Client: The target is DNA repair protein MmcB-related protein, possibly only one domain of it.
Target sequence: MNASLGPAANRIALDDPLTDGRQSETALKVWRGAARLLRSLDFACLSEVVLASGRRADLLALGPRHELVIVEVKSSVADLRADSKWPDYRLHCDRLYFATHPGVPAEIFPDDAGLILADGFGAEILRDAPEHRLTAATRKALTLRFARHAALRLHDLADPDGRRVVDGL
The starting design is a minibinder of 65 residues.
Starting sequence: MTERERRRREYLKDAIFLFKMYLKAKAKFEAAVAAGASDDEVDRLDRFKEIVYRMYMRYLEYLAQ

Structure prediction before any mutation:
């Protein structure tokens, strides 16, 4: 490790309005590894999904038997400690995992959520998440939200100007 | 530098990090065994060590191509 986490980390307060990269890069690697793991288990994954509560889930995954999984990426001790509201995610999934990398002590994560260890290549489950089954009504609403997010994002990729044109009608 | 060369350099950095984490996990596991820690604690440390080793090996396999 560089002295004090390296040159990029040292520039957080100094520099450009974009992240200086190190923690943002690490979070992306953890997300990617977790998503690859879930895809290998036949889940479809979306990033940055806004839930009915208004909270944003880092990863929402929909399984082939209608399973709904949330993974919250915590790439540092500070990242975990800043999130006192994480239990709210249980209302929006059957299973809740944290995803982190091996440099973050596993023991600081709550025992009543799952834990995934990831790198930029893949991931493994260190601790399975307890299941808290959603009601049928909540599952239906969340699956619809997932489908709409996915379809609208795909449309935006296929026609980047289309939203602006529609708004101007 | 080519995009392929850049990607391989980043993966090498990741592999070095993972190997360091593996050595740390191995040392923690061995210390717990030597101290007579509970079976549950030893098993948790062994599982963590094993997972990190597999993560490291995946990077080595990619880099060997």
């Amino acid at each position: 490790m560089n002295a004090s986490l390296g040159p990029a980390a040292n520039r957080i307060a100094l520099d450009d309005p974009l992240t200086d990269g190190r923690q943002s890069e690490t979070a992306l690697k953890v997300w990617r590894g977790a998503a690859r793991l879930l895809r290998s288990l036949d889940f479809a994954c979306l990033s940055e999904v806004v839930l009915a509560s208004g909270r944003r889930a880092d990863l929402l995954a929909l399984g082939p038997r209608h399973e709904l999984v949330i993974v919250e990426v915590k790439s540092s001790v500070a990242d975990l400690r800043a999130d006192s509201k994480w239990p709210d995610y249980r209302l929006h999934c059957d299973r809740l995992y944290f995803a982190t990398h091996p440099g973050v002590p596993a023991e600081i994560f709550p025992d009543d959520a799952g834990l995934i260890l990831a790198d930029g290549f893949g991931a493994e489950i260190l601790r399975d998440a307890p299941e808290h089954r959603l009601t049928a009504a909540t599952r239906k609403a969340l699956t619809l939200r997932f489908a709409r997010h996915a379809a609208l994002r795909l449309h935006d990729l296929a026609d980047p100007d289309g939203r602006r044109v529609v708004d101007g009608l | 530098m080519t995009e392929r060369e850049r990607r391989r350099r980043e993966y090498l950095k990741d592999a070095i990090f993972l190997f360091k984490m593996y050595l740390k996990a191995k040392a923690k596991f061995e210390a717990a065994v030597a101290a007579g820690a509970s079976d549950d604690e030893v098993d948790r440390l062994d599982r963590f060590k094993e997972i990190v080793y597999r993560m490291y090996m995946r990077y080595l396999e990619y880099l060997a191509q």
How does it sit on the target?

Consultant: It lays two helices against the target, and helix 2 does most of the work. Binder residues F48, I51, V52 and M55 form a greasy stripe over the target's P102, L117, A118 and L126. Around that stripe, R54 and R58 form salt bridges with the target's E124, R47 hydrogen-bonds to the backbone of I125 and L126, and Y59 and Y62 rest on F121. Helix 1 adds L18 and M21 against P102, and two salt bridges: D14 with K29 and K28 with E107. All of this comes from modeled structures, and so do the effects on binding discussed below; no experiment has tested them.

Client: The first trial has two mutations on helix 2, M to F at position 55 and R to F at position 58. Were the binder to carry both, how would it fare against the target relative to the baseline?

Consultant: Likely much worse, by the prediction, so the starting design remains the baseline. M55 touches P102, L117, A118 and D119, while R58 pairs with E124. With both changed, the model no longer places the binder reliably, so the new contacts can't be read. One plausible factor is that F58 has no positive charge to offer E124, but the pair doesn't show which mutation does the harm.

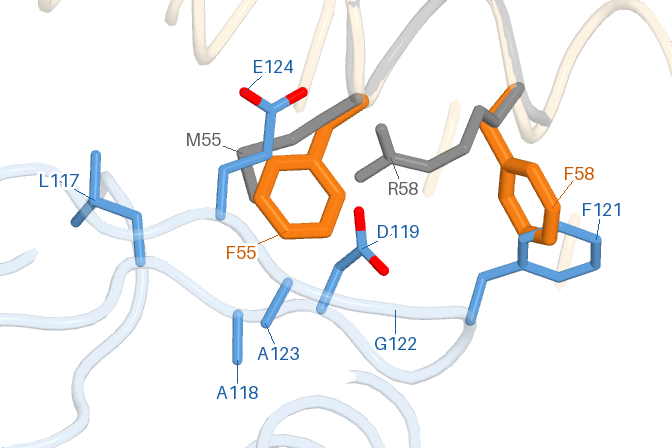
Close-up of M55F and R58F, with the old side chains in gray, the new ones in orange and the target's residues, among them L117, D119 and E124, in blue. The close-ups each come from a single predicted structure, whose polar contacts are dashed; the text counts only contacts that most of the models share.

Client: Next trial, on that same starting design: F to H at position 48, also on helix 2. Is this variant a weaker or stronger partner for the target?

Consultant: Apparently neither; the prediction puts it level with the baseline, which stays as it is. F48 lies against P102, L117 and L126, and H48 keeps only L126. Elsewhere, the binder's F17 picks up the target's G103. Histidine is still an aromatic ring, which may be why the swap is tolerated, though the lost contacts alone would suggest a cost.

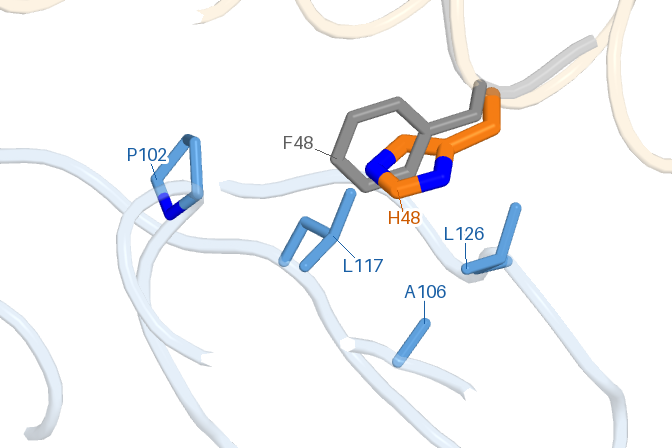
Close-up of F48H beside the target's P102, A106, L117 and L126.

Client: The following trial combines three mutations: M to H at position 21 on helix 1, and R to K at position 47 and M to F at position 55 on helix 2. Does the triple variant represent an improvement in binding to the target?

Consultant: Yes, a predicted improvement, and it becomes the baseline. H21 keeps P102 and adds G103. K47 still covers L126 but hydrogen-bonds to the backbone of L126 only, no longer to I125 as well. F55 holds all of M55's contacts and also reaches A123. The salt bridge from R58 to E124 disappears, so the gain comes in spite of that loss. A larger nonpolar side chain at 55 probably suits this greasy patch, but the three mutations can't be credited separately. Since M55F is acceptable here, suspicion for the first trial's failure shifts toward R58F, without proof.

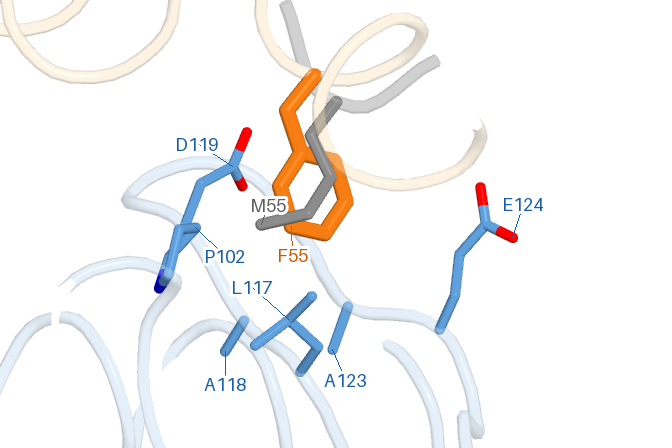
Close-up of M55F beside the target's P102, L117, A118, D119, A123 and E124.

Client: On the new baseline, the next trial takes F to L at position 17, K to R at position 47 and Y to S at position 59. Does this give the binder better affinity for the target than the baseline has?

Consultant: No, about equal affinity is predicted, and the baseline doesn't change. L17 loses F17's contact with P102. S59 loses everything Y59 had: D119, F121 and a hydrogen bond to the backbone of G120. R47, in turn, regains the hydrogen bonds to the backbone of both I125 and L126. That gain may offset the losses, but with three mutations at once the balance can't be itemized.

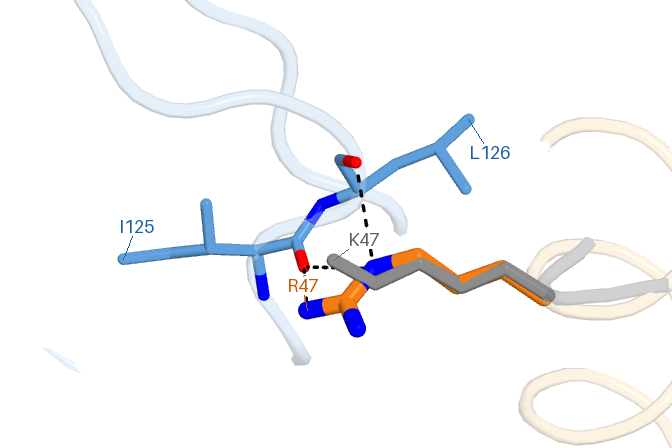
Close-up of K47R beside the target's I125 and L126.

Client: Then a single mutation on helix 2, R to F at position 44. For binding to the target, is this variant an upgrade or a downgrade?

Consultant: An upgrade, according to the prediction, and it becomes the baseline. R44 has no lasting contact with the target, whereas F44 settles on A106 and L126. K47 loses its hydrogen bond to the backbone of L126, evidently a price worth paying. The likely reason is that a nonpolar ring suits these two nonpolar neighbors better than a charged side chain does. As the only mutation in the trial, R44F can take the credit.

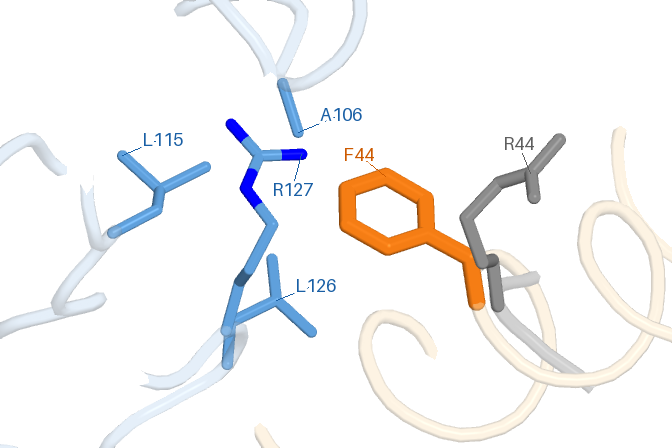
Close-up of R44F beside the target's A106, L115, L126 and R127.

Client: With F44 in place, the next trial is I to K at position 51. Verdict on that mutation?

Consultant: Detrimental, and by a wide margin in the prediction; the baseline stands. I51 sits in the middle of helix 2's greasy stripe, touching L117, E124 and L126. With K51, the model loses its confidence in how the binder docks. Lysine could in principle attract E124, but its charge is probably a poor match for L117 and L126.

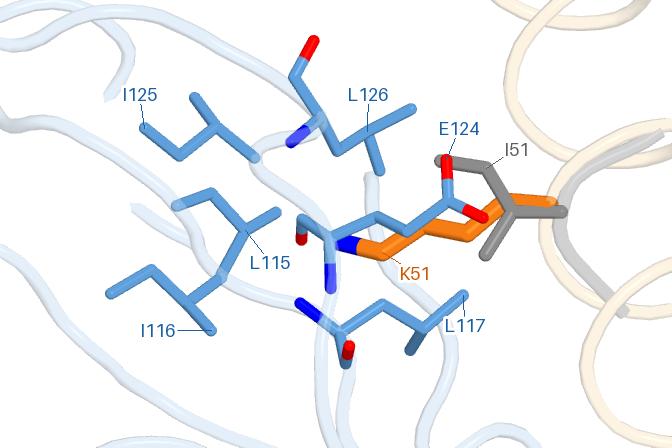
Close-up of I51K beside the target's L115, I116, L117, E124, I125 and L126.

Client: The same position again, this time I to R at 51. Were the binder to carry it, how would it fare relative to the baseline?

Consultant: Likely much worse again, as modeled, and the baseline is kept. Here the contacts can be read: R51 touches E124 and L126 and even forms a salt bridge with E124, but it gives up L117. The new charge pair evidently doesn't make up for replacing a nonpolar side chain in this spot.

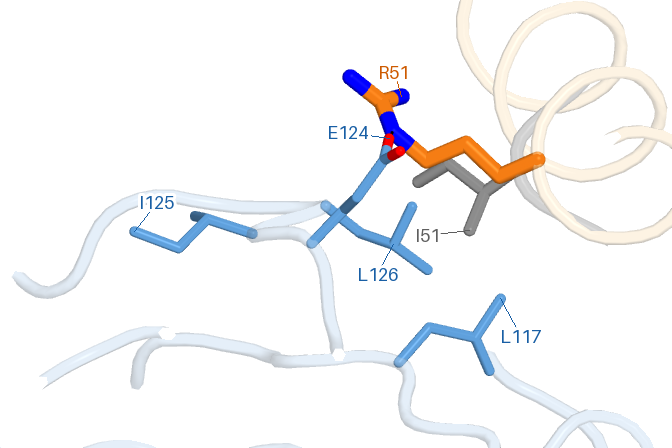
Close-up of I51R beside the target's L117, E124, I125 and L126.

Client: Now a trial with two mutations, L to H at position 18 on helix 1 and Y to L at position 62 near the end of helix 2. Is the variant a weaker or stronger partner for the target?

Consultant: Stronger, it appears from the prediction, so this variant is the new baseline. L18 only grazes P102 in the previous baseline, and H18 rests on it more firmly. L62 keeps Y62's contact with F121. Two hydrogen bonds appear elsewhere, from H21 to the backbone of P102 and from Y59 to D119, while the salt bridge between D14 and the target's K29 is lost. The firmer hold on P102 may contribute, but the trial doesn't separate the two mutations.

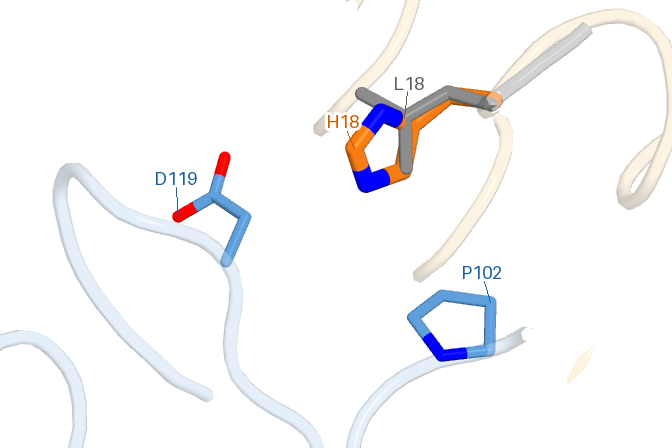
Close-up of L18H beside the target's P102 and D119.

Client: F to H at position 48 comes back in the next trial, now on this baseline. Does it represent an improvement in binding to the target?

Consultant: No; predicted binding is neither better nor worse, and the baseline remains. F48 now touches P102, A106, L117 and L126, and H48 again keeps only L126. F44 gains contact with the target's R127, which may compensate a little. In two different backgrounds, then, position 48 accepts either aromatic side chain.

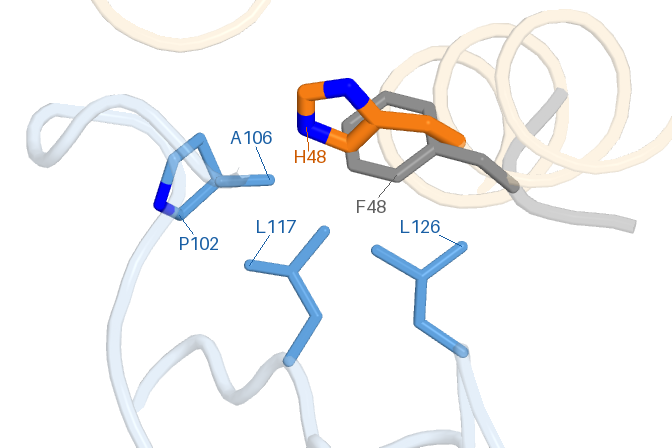
Close-up of F48H in the later baseline, beside the target's P102, A106, L117 and L126.

Client: The next trial moves to the start of helix 1, with E to P at position 3. Does it give this binder better affinity for the target than the baseline has?

Consultant: No, about equal affinity is expected, and the baseline is unchanged. Neither E3 nor P3 has a lasting contact with the target. The position apparently lies outside the interface, so the mutation has little there to disturb.

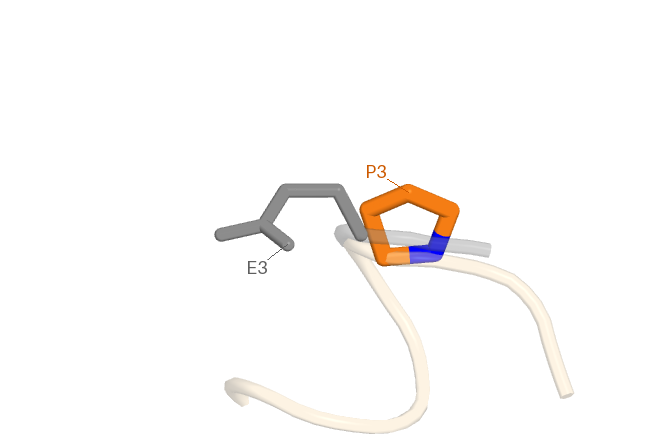
Close-up of E3P, with no target residue near enough to be drawn.

Client: Back on helix 2, the trial after that is R to M at position 54. Is the variant an upgrade or a downgrade for binding?

Consultant: A downgrade, and a large one in the prediction; the baseline holds. R54 forms a salt bridge with E124, while M54 finds no stable contact on the target. The whole binder also shifts in the model, and H21 loses its hydrogen bond to the backbone of P102. Methionine is uncharged and can't replace the pairing with E124, which is the likeliest reason.

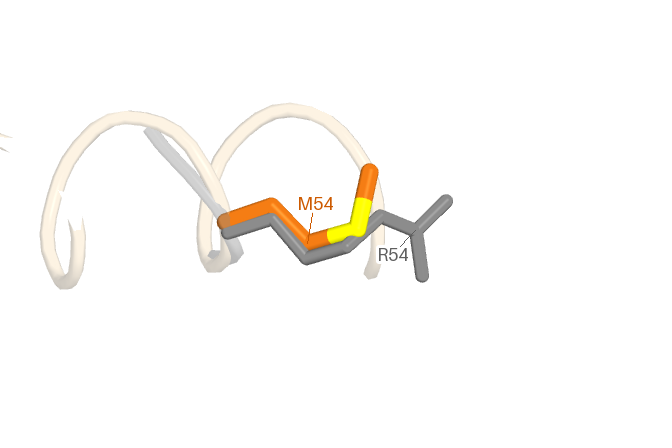
Close-up of R54M, with no target residue near enough to be drawn.

Client: Next, F to V at position 55. Verdict?

Consultant: Detrimental, again by a large predicted margin, so the baseline stays. F55 touches P102, L117, A118, D119 and A123. With V55, the docking becomes too uncertain to read. Valine is nonpolar too, but much smaller, and probably can't cover the same area.

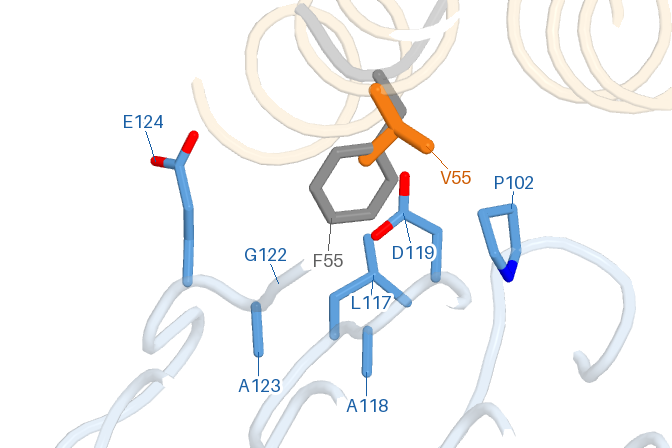
Close-up of F55V beside the target's P102, L117, A118, D119, G122, A123 and E124.

Client: The next trial pairs F to Y at position 44 with F to T at position 55. Were the binder to carry both, how would it fare relative to the baseline?

Consultant: Likely much worse, going by the prediction, and the baseline is retained. F44 covers A106 and L126, and F55 spans its five target residues; with both replaced, no dependable placement emerges. T55 is small and partly polar, a probable weakness on a nonpolar patch. Y44 can't be judged from this pair.

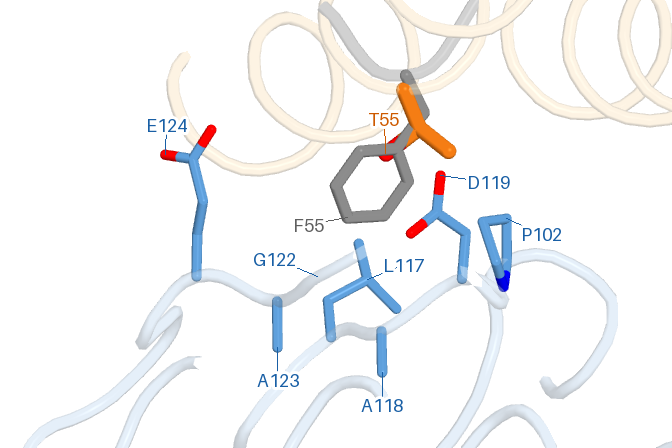
Close-up of F55T beside the target's P102, L117, A118, D119, G122, A123 and E124.

Client: Then Y to H at position 11 on helix 1, together with R to A at position 58 on helix 2. Is this variant a weaker or stronger partner for the target?

Consultant: Weaker, it appears, and by a lot in the prediction; the baseline is untouched. Y11 rests on F121. R58, in this baseline, touches F121 too and forms a salt bridge with D119. After the change, the model can't settle on a position for the binder. A58 has neither the charge for D119 nor much size, which may matter, but Y11H could share the blame.

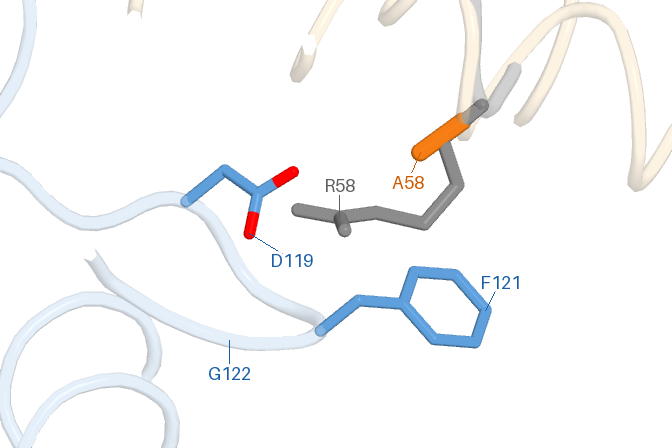
Close-up of R58A beside the target's D119, F121 and G122.

Client: Another pair follows: F to D at position 44 and F to L at position 55. Does it represent an improvement in binding to the target?

Consultant: No, a marked regression is predicted, and the baseline carries on. Both lost rings had been covering nonpolar target residues, and the modeled placement is again unreliable. D44 puts a negative charge where F44 met A106 and L126, a likely mismatch. Whether L55 would be acceptable alone remains open.

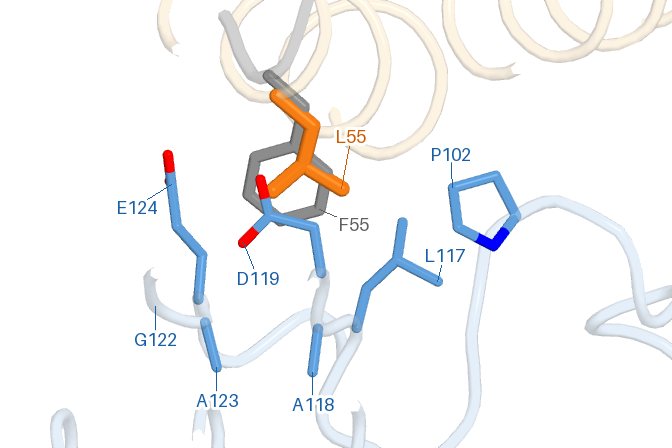
Close-up of F55L beside the target's P102, L117, A118, D119, G122, A123 and E124.

Client: One more at position 55, F to Y on its own. Does it give the binder better affinity for the target than the baseline has?

Consultant: No, much poorer affinity is predicted, and the baseline is kept. Tyrosine retains the ring and adds a hydroxyl, yet confidence in the docking is lost. The added polar group may be unwelcome among P102, L117, A118 and A123, though without readable contacts that is only a guess.

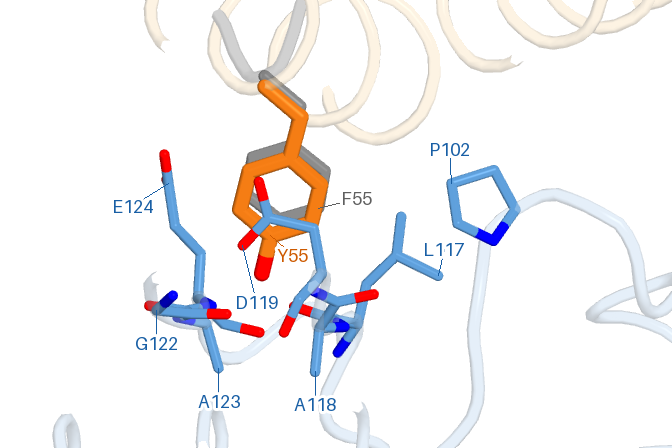
Close-up of F55Y beside the target's P102, L117, A118, D119, G122, A123 and E124.

Client: Which design finishes as the overall best?

Consultant: The one from the trial with L18H and Y62L, which also carries M21H, R44F, R47K and M55F. It is predicted to bind far better than the starting design.
Final sequence: MTERERRRREYLKDAIFHFKHYLKAKAKFEAAVAAGASDDEVDFLDKFKEIVYRFYMRYLELLAQ

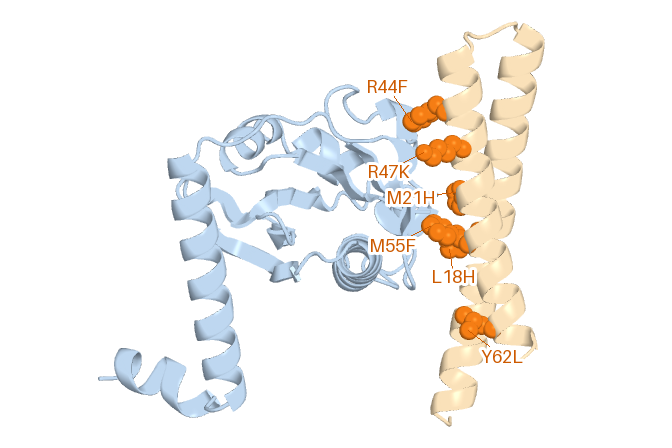
The whole final complex, with the target in pale blue, the binder in pale orange and the side chains that differ from the start as orange spheres.

Client: So what does this target want from a binder?

Consultant: Above all, the predictions favor a nonpolar stripe on helix 2, facing P102, A106, L117, A118, A123 and L126. Position 55 is the most demanding: phenylalanine serves best, methionine works in the starting design, and valine or tyrosine alone is predicted to fail badly. Threonine and leucine fail there too, but only alongside changes at 44. Position 51 should stay isoleucine, since lysine and arginine both do badly, even when arginine pairs with E124. Position 44 favors phenylalanine over arginine, and position 48 takes phenylalanine or histidine equally well.

Beside the stripe, the target's acidic residues call for positive charge. R54, facing E124, looks essential. R58, near D119 and E124, is worth keeping, although both trials that remove it change another residue too. Position 47 accepts lysine or arginine.

On helix 1, histidines at 18 and 21 go with better predictions as they meet P102, but each arrives with other mutations, so their own share is unknown. The same holds for leucine at 62, against F121. One possible flaw remains in the final design: the binder's E10 lies near the target's E25, two like charges that no trial addresses.

What the predictions advise against is charge within the stripe, a small or polar side chain at 55, and the loss of arginine at 54.